Engineer: How does this starting minibinder sit on its target, a LexA family protein from Bacillota?

Target: MKTSNTSKRLKEIMDTRGLKQVDILEMAKPYCQKYGIRLGRNDLSQYVSGKVTPGQEKLTILGLALGVTETWLMGYDVPMERDNNEKINSLPHHDFKPVSKRKYKYLGEIACGEPIFADEQYETYIELDSDIHADFVLRAKGDSMINARIHDGDIVFIKEQPDVNDGEIAAVIIDDEATLKRVYKYDDYIMLNAENPAYKPIQIQKTDAKNIQIIGKAISAMIYFK

Starting binder: SARARLRRRIRRRVRILAFLLDVRAERGRDPDEDERFLENMEAGLEFFVERLAELPEAADTPFAGNGETPREFLARARRALRRIRRWVARARAR

The predicted pose of the binder on its target:
Amino acid sequence: MKTSNTSKRLKEIMDTRGLKQVDILEMAKPYCQKYGIRLGRNDLSQYVSGKVTPGQEKLTILGLALGVTETWLMGYDVPMERDNNEKINSLPHHDFKPVSKRKYKYLGEIACGEPIFADEQYETYIELDSDIHADFVLRAKGDSMINARIHDGDIVFIKEQPDVNDGEIAAVIIDDEATLKRVYKYDDYIMLNAENPAYKPIQIQKTDAKNIQIIGKAISAMIYFK
Amino acid sequence: SARARLRRRIRRRVRILAFLLDVRAERGRDPDEDERFLENMEAGLEFFVERLAELPEAADTPFAGNGETPREFLARARRALRRIRRWVARARAR
Repeated sequence: MKTSNTSKRLKEIMDTRGLKQVDILEMAKPYCQKYGIRLGRNDLSQYVSGKVTPGQEKLTILGLALGVTETWLMGYDVPMERDNNEKINSLPHHDFKPVSKRKYKYLGEIACGEPIFADEQYETYIELDSDIHADFVLRAKGDSMINARIHDGDIVFIKEQPDVNDGEIAAVIIDDEATLKRVYKYDDYIMLNAENPAYKPIQIQKTDAKNIQIIGKAISAMIYFK
Repeated sequence: SARARLRRRIRRRVRILAFLLDVRAERGRDPDEDERFLENMEAGLEFFVERLAELPEAADTPFAGNGETPREFLARARRALRRIRRWVARARAR
């Protein structure tokens, strides 16, 4: 269960342990050197402020430096303390070449107590180990796209565009929520289908499009969970 | 409840509008279709805000869970609506 986020967990540690960001950077330095990972002052500042959600490598480095599990640091309701016998399986040996990293705009979940106006950029970017060219990402919720092999929690890469071809998977706004649907176009209406037979298709008359907008095409997905 | 549903609709629409405006600002793309969508979403936001304001007698009864009243929430929602209107107006001027 995710009940918090990395920004809040970092602030909690800083407050309870009396650490400043510079202290965390120094604590991380040996691990960064050992694994060939960069963690700069700007990176940490963005994680603490919540502007950027760190990628897996940065989470692992911070978890090692702070002595906490990555899953707890991500905001999940799990034990904070590492099991002394846990292996570090998410980082390569130092002779492993780094993978490409990119920051993506993230239309994601906001923790409980979110502000009504979103000029604060809470979790507005996510760092992923990917070089996919996309305009933004979203996290799939539930099982409505399971037959397209998109599972709950998967990160879906979106190219921003106002339309998609017949039969393509689109990110659409329905009732003020972003969702994924396969789009089928007819003369006077559009069918929005889940990739799961348990869900009924949504038929929308083209004259009733005020609350429905295609905002992009789904171009790829990746598993990004824990 | 009708009040809780309207509050959720208002919050979600503000979030989505702010996100889409931010994405558009970075891309610099032609706003014609996006502008119509944003204006429709803004008009719907105003409609939800007015519907919430019209609900009787519970204006000072706090929402469950956080103690905020509909009156207090409406004040925040109206500020958000004004900010969104300024963003849309700037996009049209370009």

Analyst: Every structure and outcome here is a computer prediction, with no binding measurements behind it. The binder's first helix makes most of the contact. Its arginines pair with the target's Asp176 and Glu177, while its Ile16, Phe19 and Leu20 rest against target Ile173, Leu107 and Ile215 respectively.

Engineer: How would a binder with leucine in place of Arg36 fare?

Analyst: Likely on par with the starting design, which stays the baseline. Neither side chain, on the second helix, keeps a steady hold on the target.

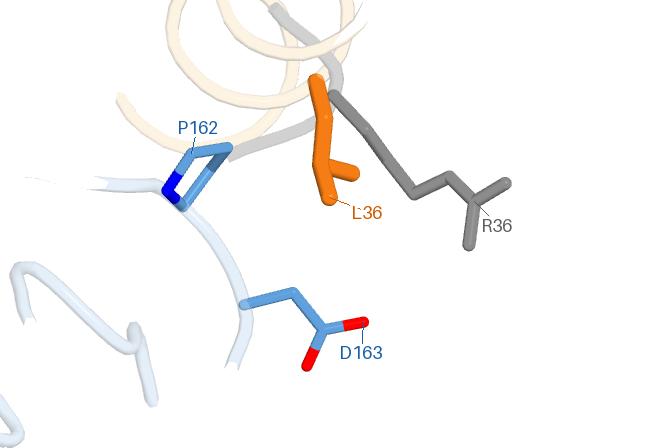
Leucine (orange) in place of binder Arg36 (gray), with target Pro162 and Asp163 (blue). Dashes in these pictures mark polar contacts in a single prediction; the description keeps to bonds found in a majority of the models.

Engineer: Is proline in place of Arg13 worth pursuing?

Analyst: No, it is predicted to bind worse, and no reliable pose emerges. Proline cannot make this arginine's salt bridge to target Asp176, and probably disrupts the first helix too.

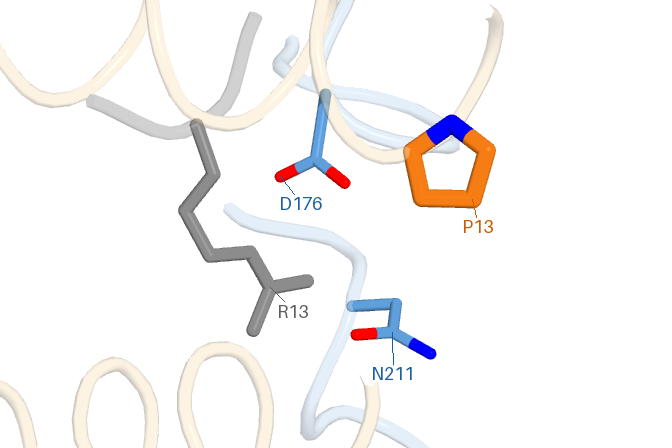
Proline in place of Arg13, overlaid on the earlier pose with target Asp176 and Asn211.

Engineer: What is your estimate for valine in place of Phe19?

Analyst: It likely improves binding, and becomes the baseline. Valine gives up the ring's contact with target Tyr106 but keeps Lys105, Leu107 and Phe136. Binder Arg15 now reaches target Leu107, so a smaller hydrophobic group may let the helix settle better.

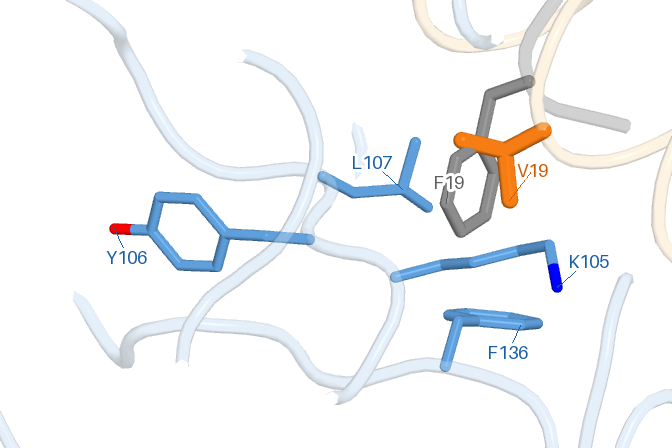
Valine in place of Phe19, with target Lys105, Tyr106, Leu107 and Phe136.

Engineer: Does binding get better or worse with glycine in place of Val14?

Analyst: Much better, most likely, so this candidate is the new baseline. The valine's contact with target Ile116 disappears and the pose shifts. Binder Arg13 gains hydrogen bonds to target Gln213 and the Asn211 backbone, and binder Ile16 meets target Ala178. Glycine usually destabilizes helices, but here losing the side chain seems to allow a better fit.

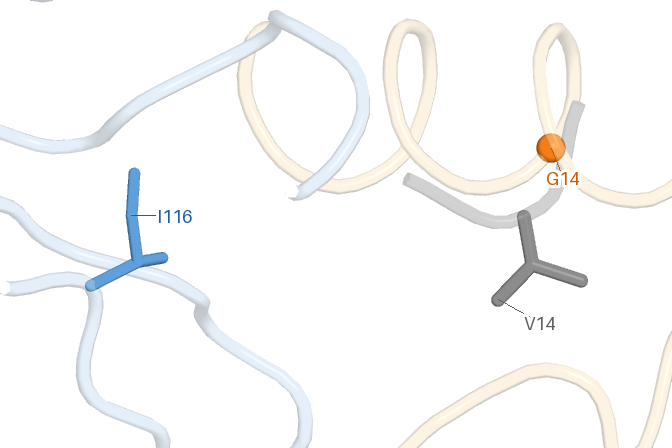
Glycine in place of Val14, with target Ile116.

Engineer: What would you anticipate from leucine in place of Phe37?

Analyst: A large decline in predicted binding. The ring, on the second helix, lies against target Glu160, whereas leucine meets Gln213 and Ile215. The pose moves and binder Arg13 loses its new hydrogen bonds, suggesting that the ring helps set the binder's position.

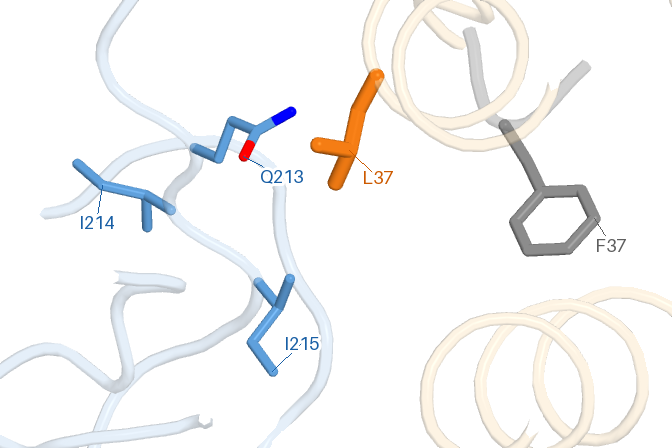
Leucine in place of Phe37, with target Gln213, Ile214 and Ile215.

Engineer: Does tyrosine in place of Arg13 weaken binding?

Analyst: Yes, in the prediction. Tyrosine lies against target Ile173 and Asp176, but that apparently cannot replace the salt bridge to Asp176 and the hydrogen bonds to Asn211 and Gln213.

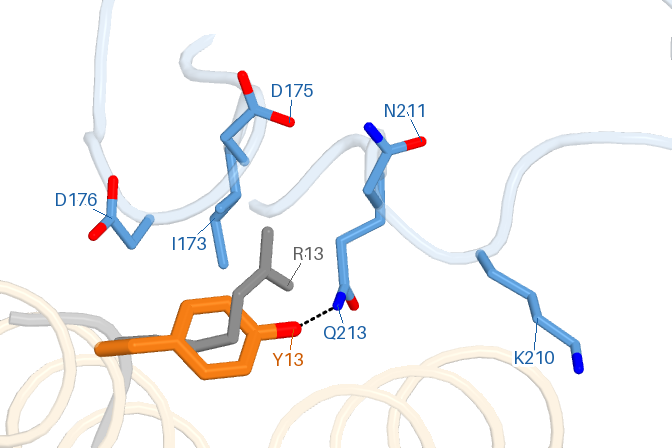
Tyrosine in place of Arg13, with target Ile173, Asp176, Asn211 and Gln213.

Engineer: How would asparagine in place of Glu68 compare with the baseline?

Analyst: Likely level, so it is not kept. This loop position goes from no lasting contact to a hydrogen bond with the target's Glu120 backbone. An exposed hydrogen bond may gain little over bonding to water.

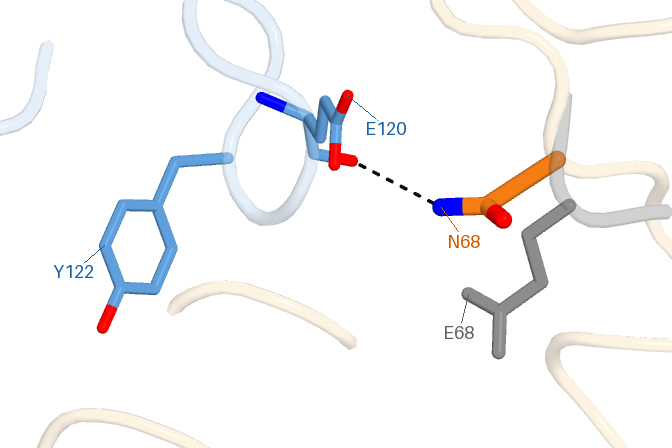
Asparagine in place of Glu68, with target Glu120 and Tyr122.

Engineer: Is histidine in place of Leu17 worth taking further?

Analyst: No, expected binding is far worse, and the binder finds no dependable pose. Leucine only grazes target Gln213, so lost contact explains little. A polar ring may fit poorly beside the first helix's hydrophobic face.

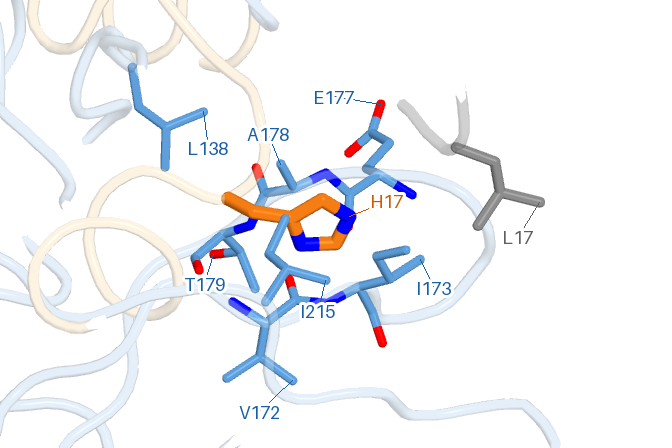
Histidine in place of Leu17, overlaid on the earlier pose with target Ile173, Ala178 and Ile215.

Engineer: Does isoleucine in place of Asp22 improve, impair or maintain binding?

Analyst: It likely impairs it severely, leaving the pose uncertain. In the baseline this first-helix aspartate just brushes target Lys105. Its negative charge may still matter there, but so light a contact doesn't explain the size of the drop.

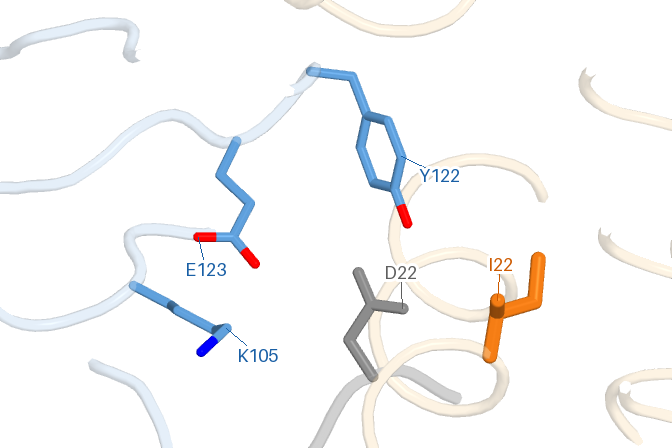
Isoleucine in place of Asp22, overlaid on the earlier pose with target Lys105, Tyr122 and Glu123.

Engineer: Which way does binding go with aspartate in place of Phe47?

Analyst: Worse, most likely. The ring, on the second helix, rests against target Lys210 and Asn211. Aspartate gives that up and brings a negative charge near target Asp176, which probably repels it. Binder Glu50 also loses its salt bridge to target Lys210.

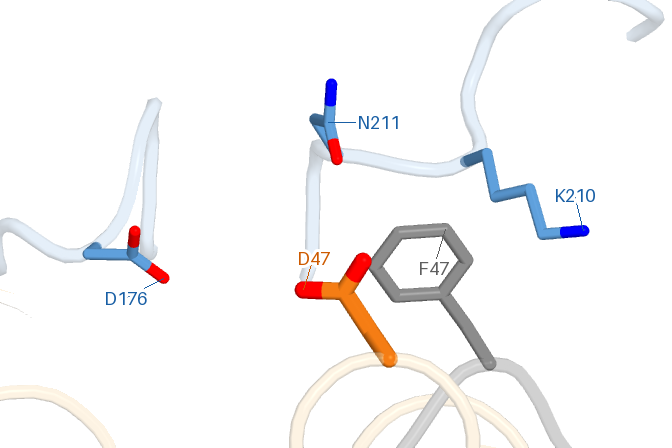
Aspartate in place of Phe47, with target Asp176, Lys210 and Asn211.

Engineer: What would you expect from lysine in place of Arg13?

Analyst: A steep decline in modelled binding. Lysine keeps the salt bridge to target Asp176 but loses the hydrogen bonds to Asn211 and Gln213. Charge alone seems insufficient, and arginine's branched tip can reach several partners at once. The contacts don't show why lysine does worse than tyrosine.

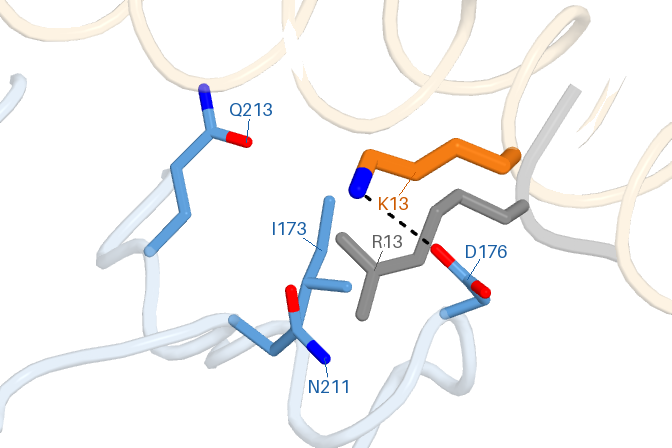
Lysine in place of Arg13, with target Ile173, Asp176, Asn211 and Gln213.

Engineer: Does leucine in place of Val23 weaken binding?

Analyst: Yes, it is predicted to. Valine sits among target Lys105, Asp135 and Glu160, and leucine loses Lys105. Further back along the helix, binder Ile16 leaves target Leu107 and Ala178, so the extra bulk may nudge the helix out of place.

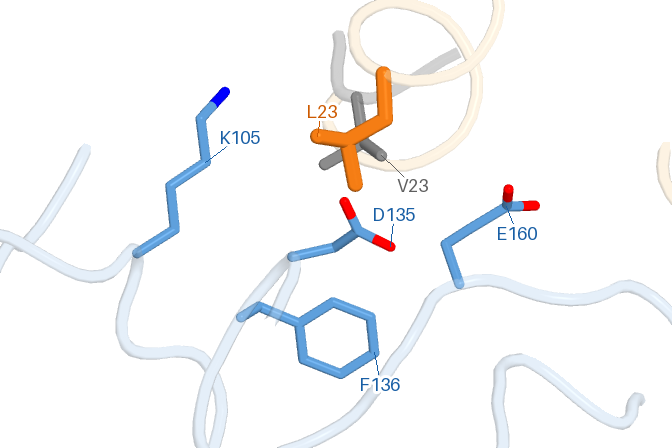
Leucine in place of Val23, with target Lys105, Asp135, Phe136 and Glu160.

Engineer: How would a candidate fare with glutamine in place of Asn40 and leucine in place of Arg51?

Analyst: Likely far worse than the baseline. Both sit on the second helix. Glutamine stays against target Pro162 but loses asparagine's side-chain hydrogen bonds to Gln213 and the Ile214 backbone. Leucine loses arginine's salt bridge to target Asp176. Either swap, or both, could be responsible.

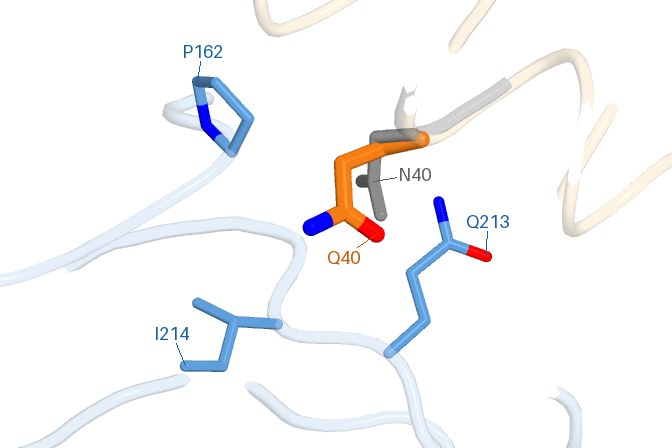
Glutamine in place of Asn40, with target Pro162, Gln213 and Ile214.

Engineer: Is serine in place of Glu33, together with aspartate in place of Asn66, worth pursuing?

Analyst: Yes, this candidate is predicted to bind better and becomes the baseline. Position 33, on the second helix, has no stable contact either way, and loop position 66 loses a faint touch on target Tyr122. Binder Arg27 settles against target Glu160, while binder Arg13 and Asn40 lose side-chain hydrogen bonds to target Gln213. These changes don't clearly explain the gain, and neither swap can be credited alone.

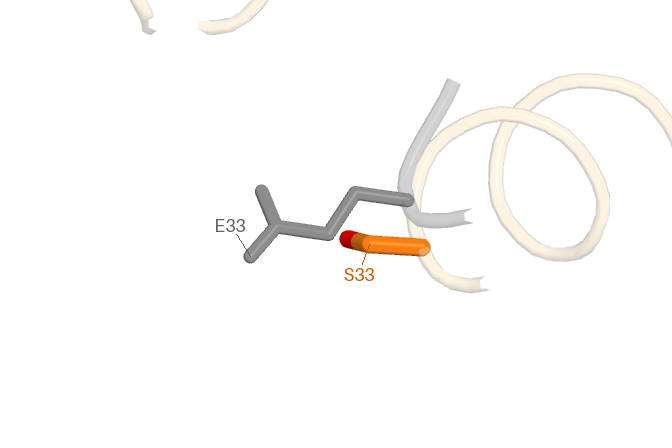
Serine in place of Glu33, with no target residue close enough to draw.

Engineer: Does tyrosine in place of Phe37 help, hurt or maintain binding?

Analyst: It likely hurts badly. Phenylalanine lies against target Glu160, while tyrosine only skims Glu160 and Pro162, and binder Arg13 loses its hydrogen bond to the target's Asn211 backbone. With leucine also faring poorly, the site seems to suit a ring without a hydroxyl.

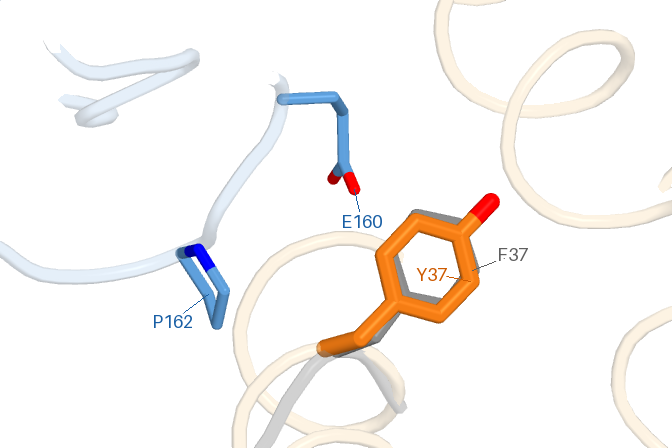
Tyrosine in place of Phe37, with target Glu160 and Pro162.

Engineer: Which design comes out best overall?

Analyst: The one carrying Gly14, Val19, Ser33 and Asp66. It is predicted to bind far better than the start, with a confidently modelled interface.

Final binder: SARARLRRRIRRRGRILAVLLDVRAERGRDPDSDERFLENMEAGLEFFVERLAELPEAADTPFAGDGETPREFLARARRALRRIRRWVARARAR

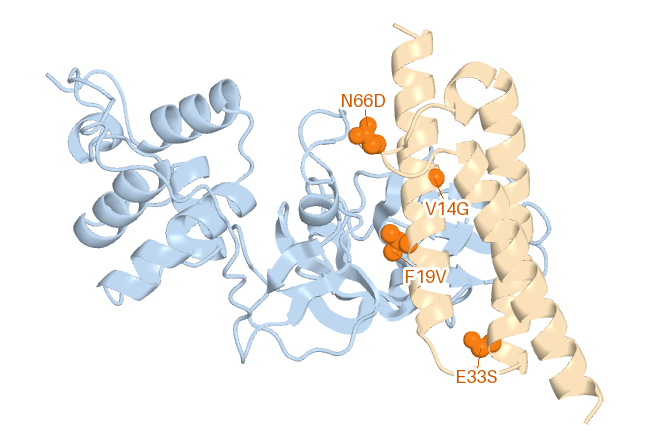
The final complex, with the target pale blue, the binder pale orange and the changed side chains as orange spheres.

Engineer: So what does this target want from a binder?

Analyst: The predictions favor a helix with arginines facing the target's acidic patches: binder Arg9, Arg13 and Arg51 (from the second helix) at Asp176, and Arg24 and the loop's Arg27 at Glu160. Between them, binder Ile16 and Leu20 cover hydrophobic target residues, including Leu107, Ile173 and Ile215. Small side chains are favored nearby, with glycine at binder position 14 and valine at 19 and 23. On the second helix, phenylalanine suits positions 37 and 47, and Asn40 bonds to the target's Ile214 backbone, though it is only tested alongside another swap.

The predictions argue against replacing binder Arg13, even with lysine, changing Phe37, enlarging Val23 or putting negative charge near target Asp176. Binder Leu17 and Asp22 also look worth keeping, despite their light contact with the target.